Client: The target is the periplasmic component of a mercuric transport protein from Betaproteobacteria: MRNILMIAATNLWVSVALAGAPQTVTLDVKNMYCDLCPVTVRKSLEHVPGVAEAKVDFAQKTATVKFDPDRATAAVLVKATTDAGFPSAVHK

The starting nanobody is: QVQLQESGGGLVQAGGSLRLSCAASGSTFKPLGQGWYRQAPGKLRELVAAIYSDGKAYYADSVKGRFTISRDNAKNTVYLQMNSLKAEDTAVYYCNALYEYDDDIDFYWGQGTQVTVSS

Folding the sequences together gives this model.
């Protein structure tokens, strides 16, 4: 019984330390037809809280996004480009 | 900091014309590009037309030949001349502008202006 109480206290600190590991997702982005469309897509993703980096590949019509999964989700990223006029979906 | 204000929307009969204006304030810099987007109820926002700093223009296929984008640099205003309007053109129209600040680029949206085309 006494040894279990010591483990419980350390588990609380470990849980906090595991939060915030970055993730990367690739989106297939539609409607990037204009010369500055890739810039608008990149900035729409960069405006999402928790996004560290967004890179747009105009030739492949993709956006690769590095983000904090505690602050952002793939669904929020898809919504950000979609609301800016560029519907997207997570690449499979 | 940059603010975009659309005007010129309203109700018009099919076949009619409207001219939308987008006046920018809060920057004296010429934008890298400006565009008009539209969003009809229950539909996704779409790029309609864009004009770049070199004067080159882009048009969506659905409006090509009917819409003309232009810019008055002295007034810091971009225009969308919409001719031969169709019911399908009914939407909220949003101005968008891309500005370069030092080594960063960012965009701004206006609040939108309603265009309604009656049949």
């Amino acid at each position: 019984m006494r040894n279990i109480l010591m483990i419980a206290a350390t588990n609380l600190w470990v849980s906090v330390a595991l939060a915030g590991a970055p993730q990367t997702v690739t989106l297939d982005v539609k409607n990037m037809y204009c010369d500055l469309c890739p810039v608008t897509v990149r900035k729409s993703l960069e405006h999402v809280p928790g996004v560290a980096e967004a890179k747009v590949d105009f030739a492949q019509k993709t956006a690769t996004v590095k983000f904090d999964p505690d602050r952002a989700t793939a669904a929020v990223l898809v919504k950000a480009t979609t609301d800016a006029g560029f519907p997207s979906a997570v690449h499979k | 900091q940059v603010q975009l204000q659309e005007s010129g929307g309203g109700l018009v009969q099919a076949g009619g014309s409207l001219r939308l204006s987008c006046a920018a304030s809060g920057s004296t810099f010429k934008p890298l590009g400006q565009g008009w987007y539209r969003q009809a109820p229950g539909k996704l926002r779409e790029l309609v037309a864009a004009i770049y700093s070199d004067g080159k223009a882009y048009y969506a296929d659905s409006v090509k030949g009917r819409f003309t984008i232009s810019r008055d640099n002295a007034k810091n205003t971009v225009y969308l001349q919409m001719n031969s309007l169709k019911a399908e053109d009914t939407a909220v129209y949003y101005c968008n502008a891309l500005y370069e600040y030092d080594d960063d680029i960012d965009f701004y949206w206006g609040q939108g202006t309603q265009v309604t085309v009656s049949s």

How does it sit?

Consultant: Structures and binding outcomes here all come from computation, not measurement. Numbering runs sequentially along each chain, without an antibody scheme.

In CDR2, Tyr52, Lys56 and Tyr58 meet the target's Tyr33 to Leu36, with Lys56 forming a salt bridge to Asp35. CDR3 lies along the helix beyond: Leu98 touches the target's Leu36 and Val39, while Asp104 through Phe107 gather around its Lys43. The framework joins in, with Leu47 against the target's Cys34, and Tyr37, Leu44, Arg45 and Trp109 against the stretch from Thr82 to Pro87.

Client: What does F107V do in CDR3?

Consultant: Phe107 rests on the target's Thr40, Lys43, Ser44 and His47. The substitution is predicted to improve binding, so this design becomes the current lead. Valine keeps only Thr40 and Lys43. The binder's Asp106 loses its hydrogen bond to His47, while Asp104 gains a salt bridge to the target's Arg42 and approaches the like-charged Glu46. A smaller side chain may let the loop settle better against the helix.

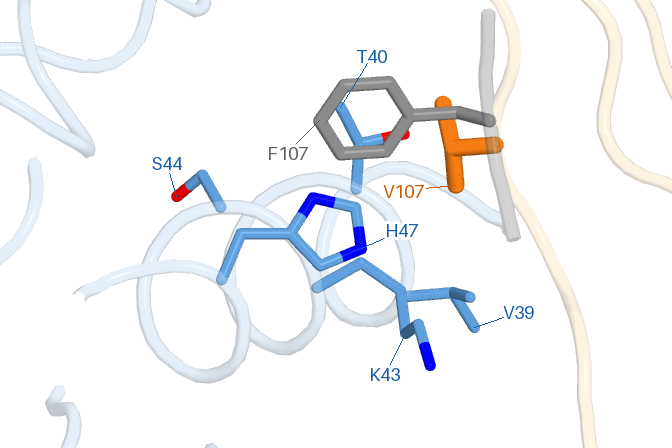
F107V, with the old side chain gray, the new one orange, and the target's Val39, Thr40, Lys43, Ser44 and His47 blue. Each close-up shows one of several predicted models, with close polar atoms joined by dashes; the text goes by what most predictions agree on, which may be fewer bonds.

Client: What about G33L in CDR1 with Y58S in CDR2?

Consultant: Gly33 grazes the target's Leu36, and Tyr58 lies against its Tyr33 and Cys34. This design is expected to be a much weaker binder. Leu33 presses on Leu36, but Ser58 hardly reaches Cys34, and the binder's Leu47 and Leu98 lose Cys34 and Leu36 respectively. Disturbed packing may be responsible, though neither substitution can be singled out.

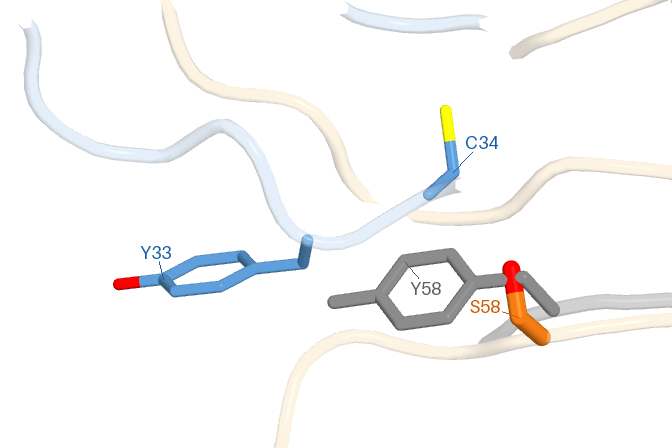
Y58S beside the target's Tyr33 and Cys34.

Client: And G33A together with D104S?

Consultant: Gly33 just brushes the target's Leu36, while Asp104 forms salt bridges with Arg42 and Lys43. The pair is predicted to impair binding greatly, and is dropped. Alanine adds no real contact, and serine only skims Lys43. Losing the charge pairing is a plausible cause, but the alanine may contribute.

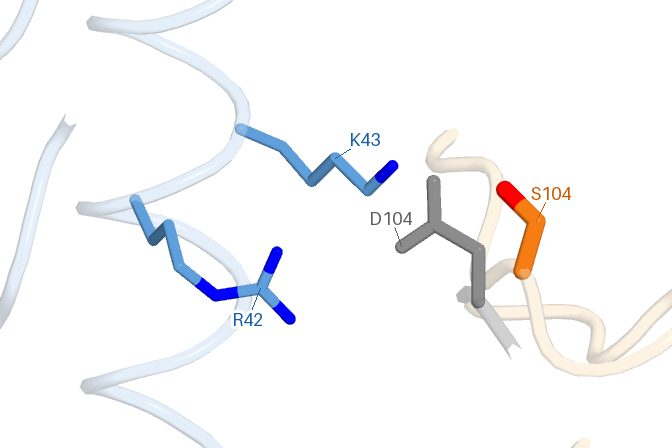
D104S with the target's Arg42 and Lys43.

Client: How does N96L fare at the start of CDR3?

Consultant: Asn96 makes only glancing contact with the target's Thr40. The leucine design is a far poorer predicted binder. It has no reliable modelled placement on the target, so there are no new contacts to interpret. The polar asparagine might help support the loop, but that is conjecture.

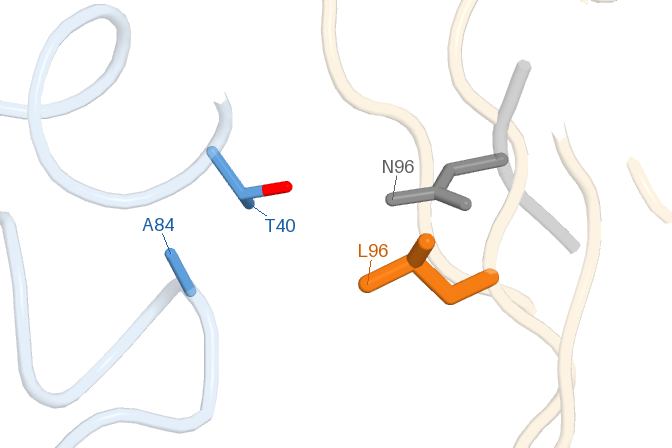
N96L near the target's Thr40 and Ala84.

Client: What happens with I105A?

Consultant: The side chain of Ile105 touches the target's Val39, and its backbone hydrogen-bonds to Lys43. The substitution is predicted to be neutral and is not kept. Alanine gives up Val39 but retains the backbone bond, and the binder's Asp106 regains its bond to His47. The isoleucine side chain seems dispensable.

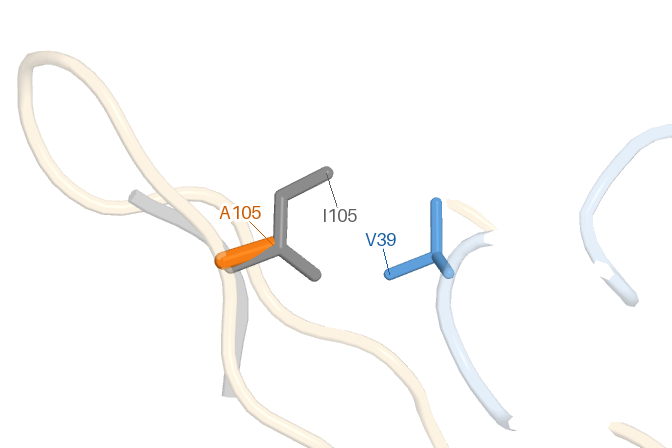
I105A beside the target's Val39.

Client: And Y52T in CDR2?

Consultant: Tyr52 lies on the target's Asp35 and Leu36 and hydrogen-bonds to the Asp35 backbone. This design is expected to be a stronger binder and becomes the current lead. Threonine touches only Leu36, but the binder's Ala50 now meets Cys34, and Lys56 settles against Asp35 with the salt bridge seen at the start. Removing the ring probably lets its neighbors move in.

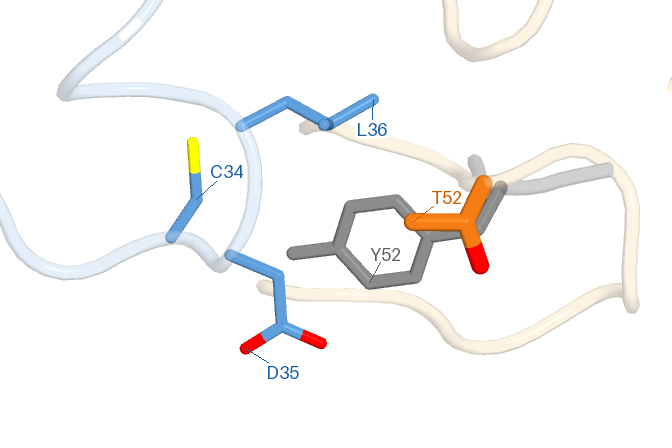
Y52T with the target's Cys34, Asp35 and Leu36.

Client: What about L98V and I105K, both in CDR3?

Consultant: Leu98 contacts the target's Leu36 and Val39, while Ile105 touches Val39 and bonds through its backbone to Lys43. Together the substitutions are predicted to be beneficial, and both enter the current lead. The new residues preserve those contacts, and the binder's Val107 now reaches Val39 too. Packing there may be snugger, but the credit cannot be divided.

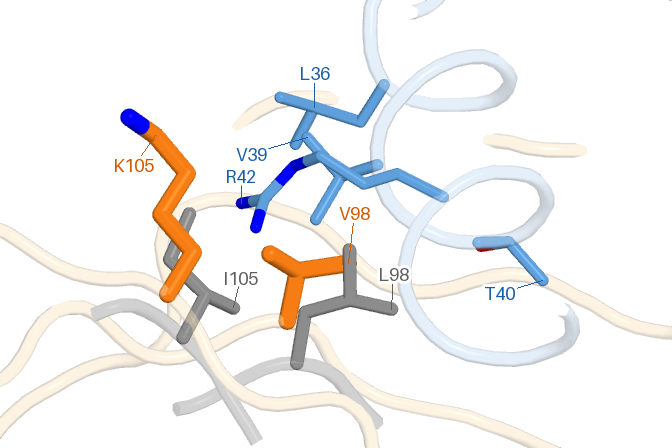
L98V and I105K with the target's Leu36, Val39, Thr40 and Arg42.

Client: Suppose G33Q is paired with Y58S?

Consultant: Gly33 lightly touches the target's Leu36, and Tyr58 covers its Tyr33 and Cys34. Predicted binding is about the same, so the current lead stands. Gln33 lies against Cys34 and Leu36 and hydrogen-bonds to the Leu36 backbone, while Ser58 keeps the tyrosine's partners. The binder's Leu32 gains Leu36 as Thr52 loses it, and Leu47 picks up the target's Tyr33. The gains and losses may simply cancel.

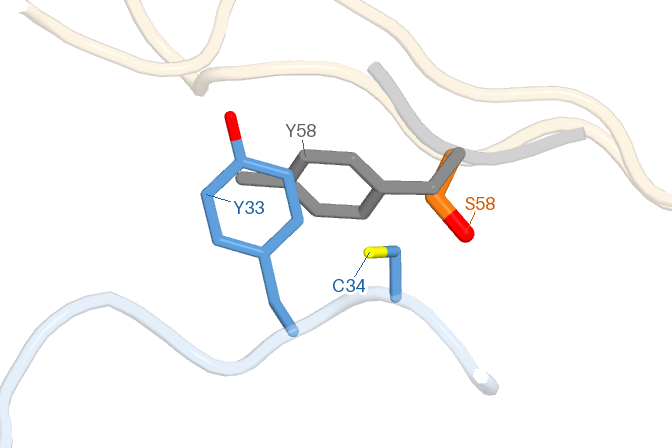
Y58S next to the target's Tyr33 and Cys34.

Client: What does G33Q do alone?

Consultant: Starting from glycine's faint contact with the target's Leu36, the substitution is predicted to be neutral and is left out. Glutamine again meets Cys34 and Leu36 and makes its backbone bond, and the binder's Leu32 joins it on Leu36. However, Thr52 shifts from Leu36 to Asp35, and Lys105 loses its bond to Lys43. Contacts seem to be exchanged without net benefit.

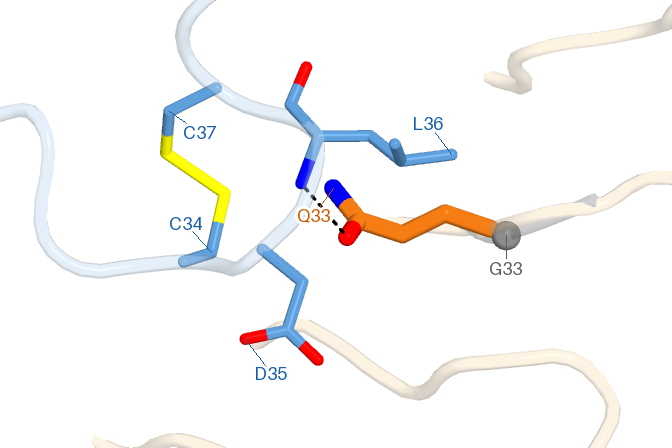
G33Q among the target's Cys34, Asp35, Leu36 and Cys37.

Client: And G33A alone?

Consultant: It replaces the same glycine at the edge of the target's Leu36. This design is a poorer predicted binder than the current lead. Alanine now rests on Leu36, but the binder's Thr52 loses that residue, and Lys56 no longer lies closely against Asp35. Perhaps a side chain here unsettles CDR2, a cost that glutamine can offset with a hydrogen bond and alanine cannot.

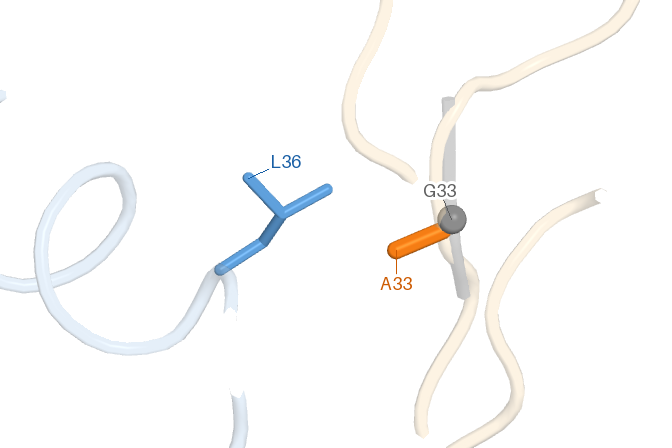
G33A beside the target's Leu36.

Client: How about G33Q with D102G in CDR3?

Consultant: Gly33 skims the target's Leu36, and Asp102 has no consistent partner on the target. The design is expected to bind about as well as the current lead, which stays. Gln33 makes its earlier contacts, with the same shifts at the binder's Leu32 and Thr52. Gly102 also stays clear of the target, which may explain why losing the charge matters little.

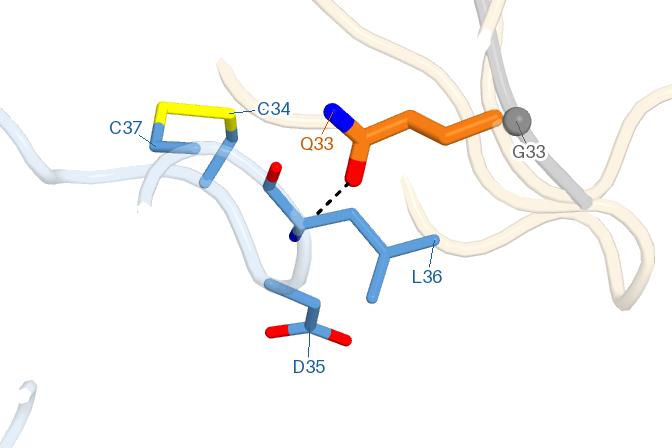
G33Q with the target's Cys34 through Cys37.

Client: And K30P with G33Q, both in CDR1?

Consultant: Lys30 has no lasting contact with the target, and Gly33 only its slight one with Leu36. The pair is predicted to leave binding essentially unchanged and is not adopted. Pro30 remains off the interface, while Gln33 repeats its contacts with Cys34 and Leu36. The loop apparently tolerates proline's stiffer backbone here.

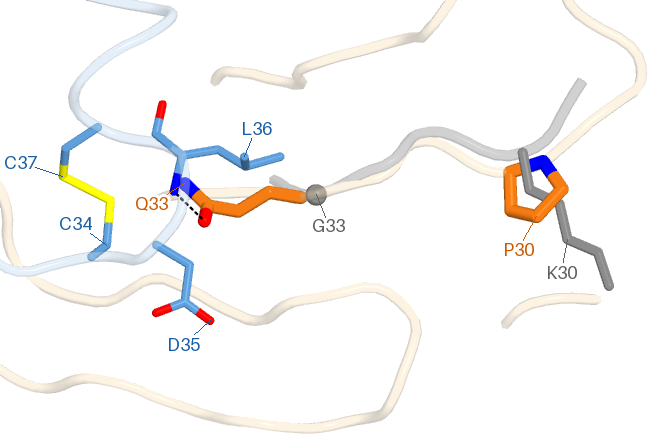
K30P and G33Q, with the target's Cys34, Asp35, Leu36 and Cys37.

Client: What does Y58S do by itself?

Consultant: Tyr58 sits against the target's Tyr33 and Cys34. The substitution is predicted to be neutral, so tyrosine stays. Serine keeps both partners, and the binder's Leu47 and Ala60 form backbone hydrogen bonds with the target's Tyr33. Thr52 loses Leu36, and Asp104 moves away from Glu46. Neighbors seem to compensate for the missing ring in this setting, whereas the earlier design with G33L shows no such compensation.

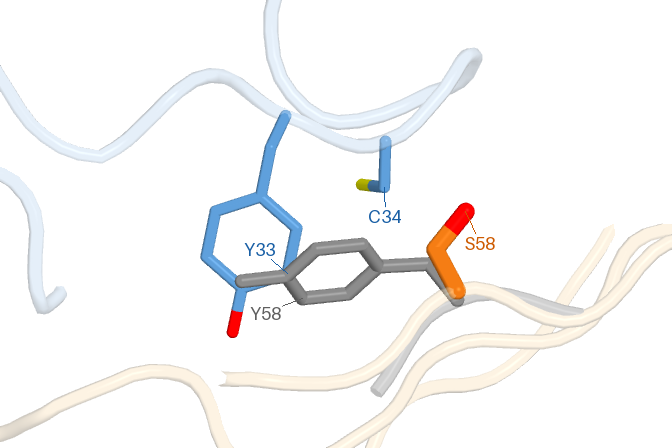
Y58S against the target's Tyr33 and Cys34.

Client: What about G33Q with its neighbor Q34M?

Consultant: Gly33 grazes the target's Leu36, while Gln34 makes no steady contact. The combination is predicted to be strongly deleterious. Met34 finds no partner, and Gln33 touches Leu36 without its hydrogen bond or the Cys34 contact. The binder's Tyr58 gains a hydrogen bond to Asp35, but Lys56 loses its packing there, and Asp104 loses its salt bridge to Lys43. That suggests a shift across the interface.

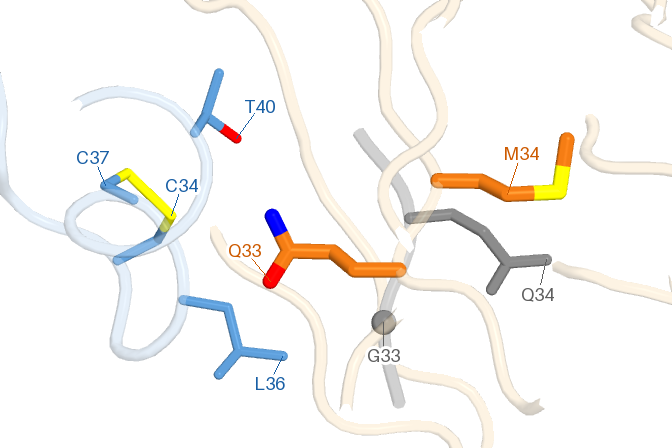
G33Q and Q34M with the target's Cys34, Leu36, Cys37 and Thr40.

Client: And F29A with P31I in CDR1?

Consultant: Neither Phe29 nor Pro31 regularly touches the target. This design is a comparable predicted binder and does not replace the current lead. The new residues also stay off the interface, probably explaining the tolerance, although the binder's Thr52 loses its contact with Leu36.

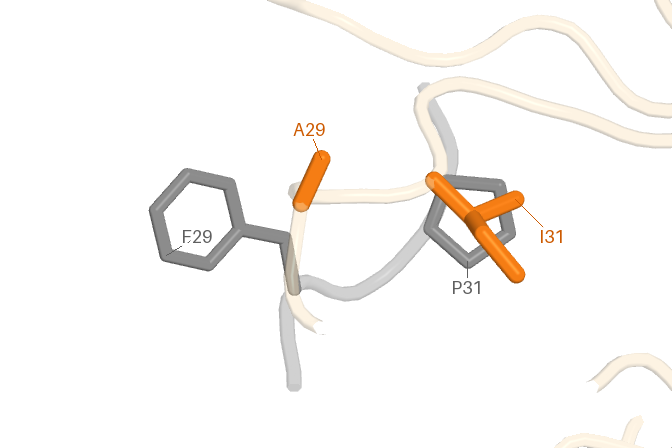
F29A and P31I, with no target residue near enough to draw.

Client: What happens with Q34M alone?

Consultant: Gln34 has no stable partner on the target. The substitution is predicted to be neutral and is not kept. Methionine makes no contact either, and the interface is unchanged. Since G33Q alone is also tolerated, their large predicted loss together appears to arise from the combination, perhaps by reshaping the end of CDR1.

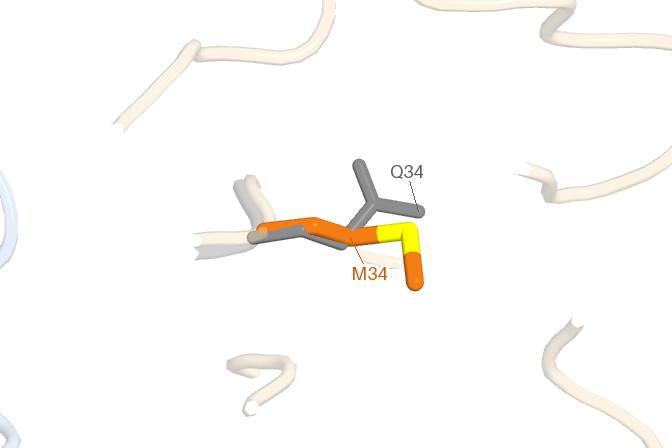
Q34M, with no target residue within drawing range.

Client: Which design comes out best overall?

Consultant: The one carrying Y52T, L98V, I105K and F107V. It is expected to be a much stronger binder than the starting design, and its interface is modelled with confidence. Its sequence is: QVQLQESGGGLVQAGGSLRLSCAASGSTFKPLGQGWYRQAPGKLRELVAAITSDGKAYYADSVKGRFTISRDNAKNTVYLQMNSLKAEDTAVYYCNAVYEYDDDKDVYWGQGTQVTVSS

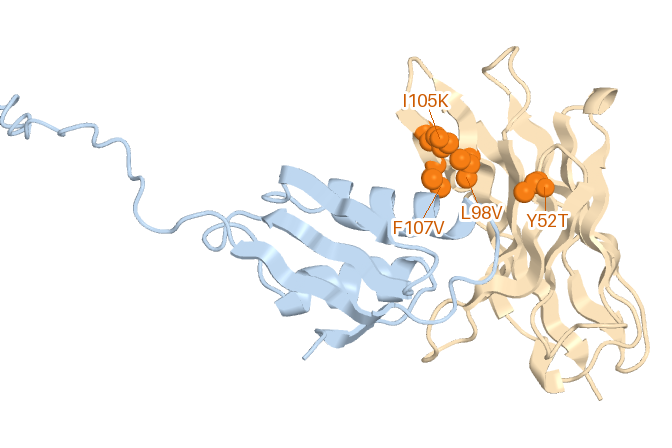
The final complex, with the target pale blue, the binder pale orange, and side chains that differ from the start as orange spheres.

Client: So what does this target want from a binder?

Consultant: The predictions favor compact side chains against the target's Leu36, Val39 and Thr40. Threonine at binder position 52 and valine at 107 each outdo an aromatic ring. Val98 fits the same patch, though its benefit is seen only together with Lys105, a position whose backbone bonds to the target's Lys43.

The favored design also matches charges, with Lys56 facing the target's Asp35 and Asp104 facing Arg42 and Lys43, although neither is varied alone. Leu47, Ala50 and Tyr58 cover the target's Cys34, with serine tolerated at 58, while framework residues Tyr37, Leu44, Arg45 and Trp109 hold the stretch from Thr82 to Phe86.

At binder position 33, the predictions favor keeping glycine, with glutamine merely its equal. They argue against alanine there, leucine at 96, and the pairs G33L with Y58S, G33A with D104S, and G33Q with Q34M. On this surface, an added contact may bring no predicted gain if it costs the neighbors theirs.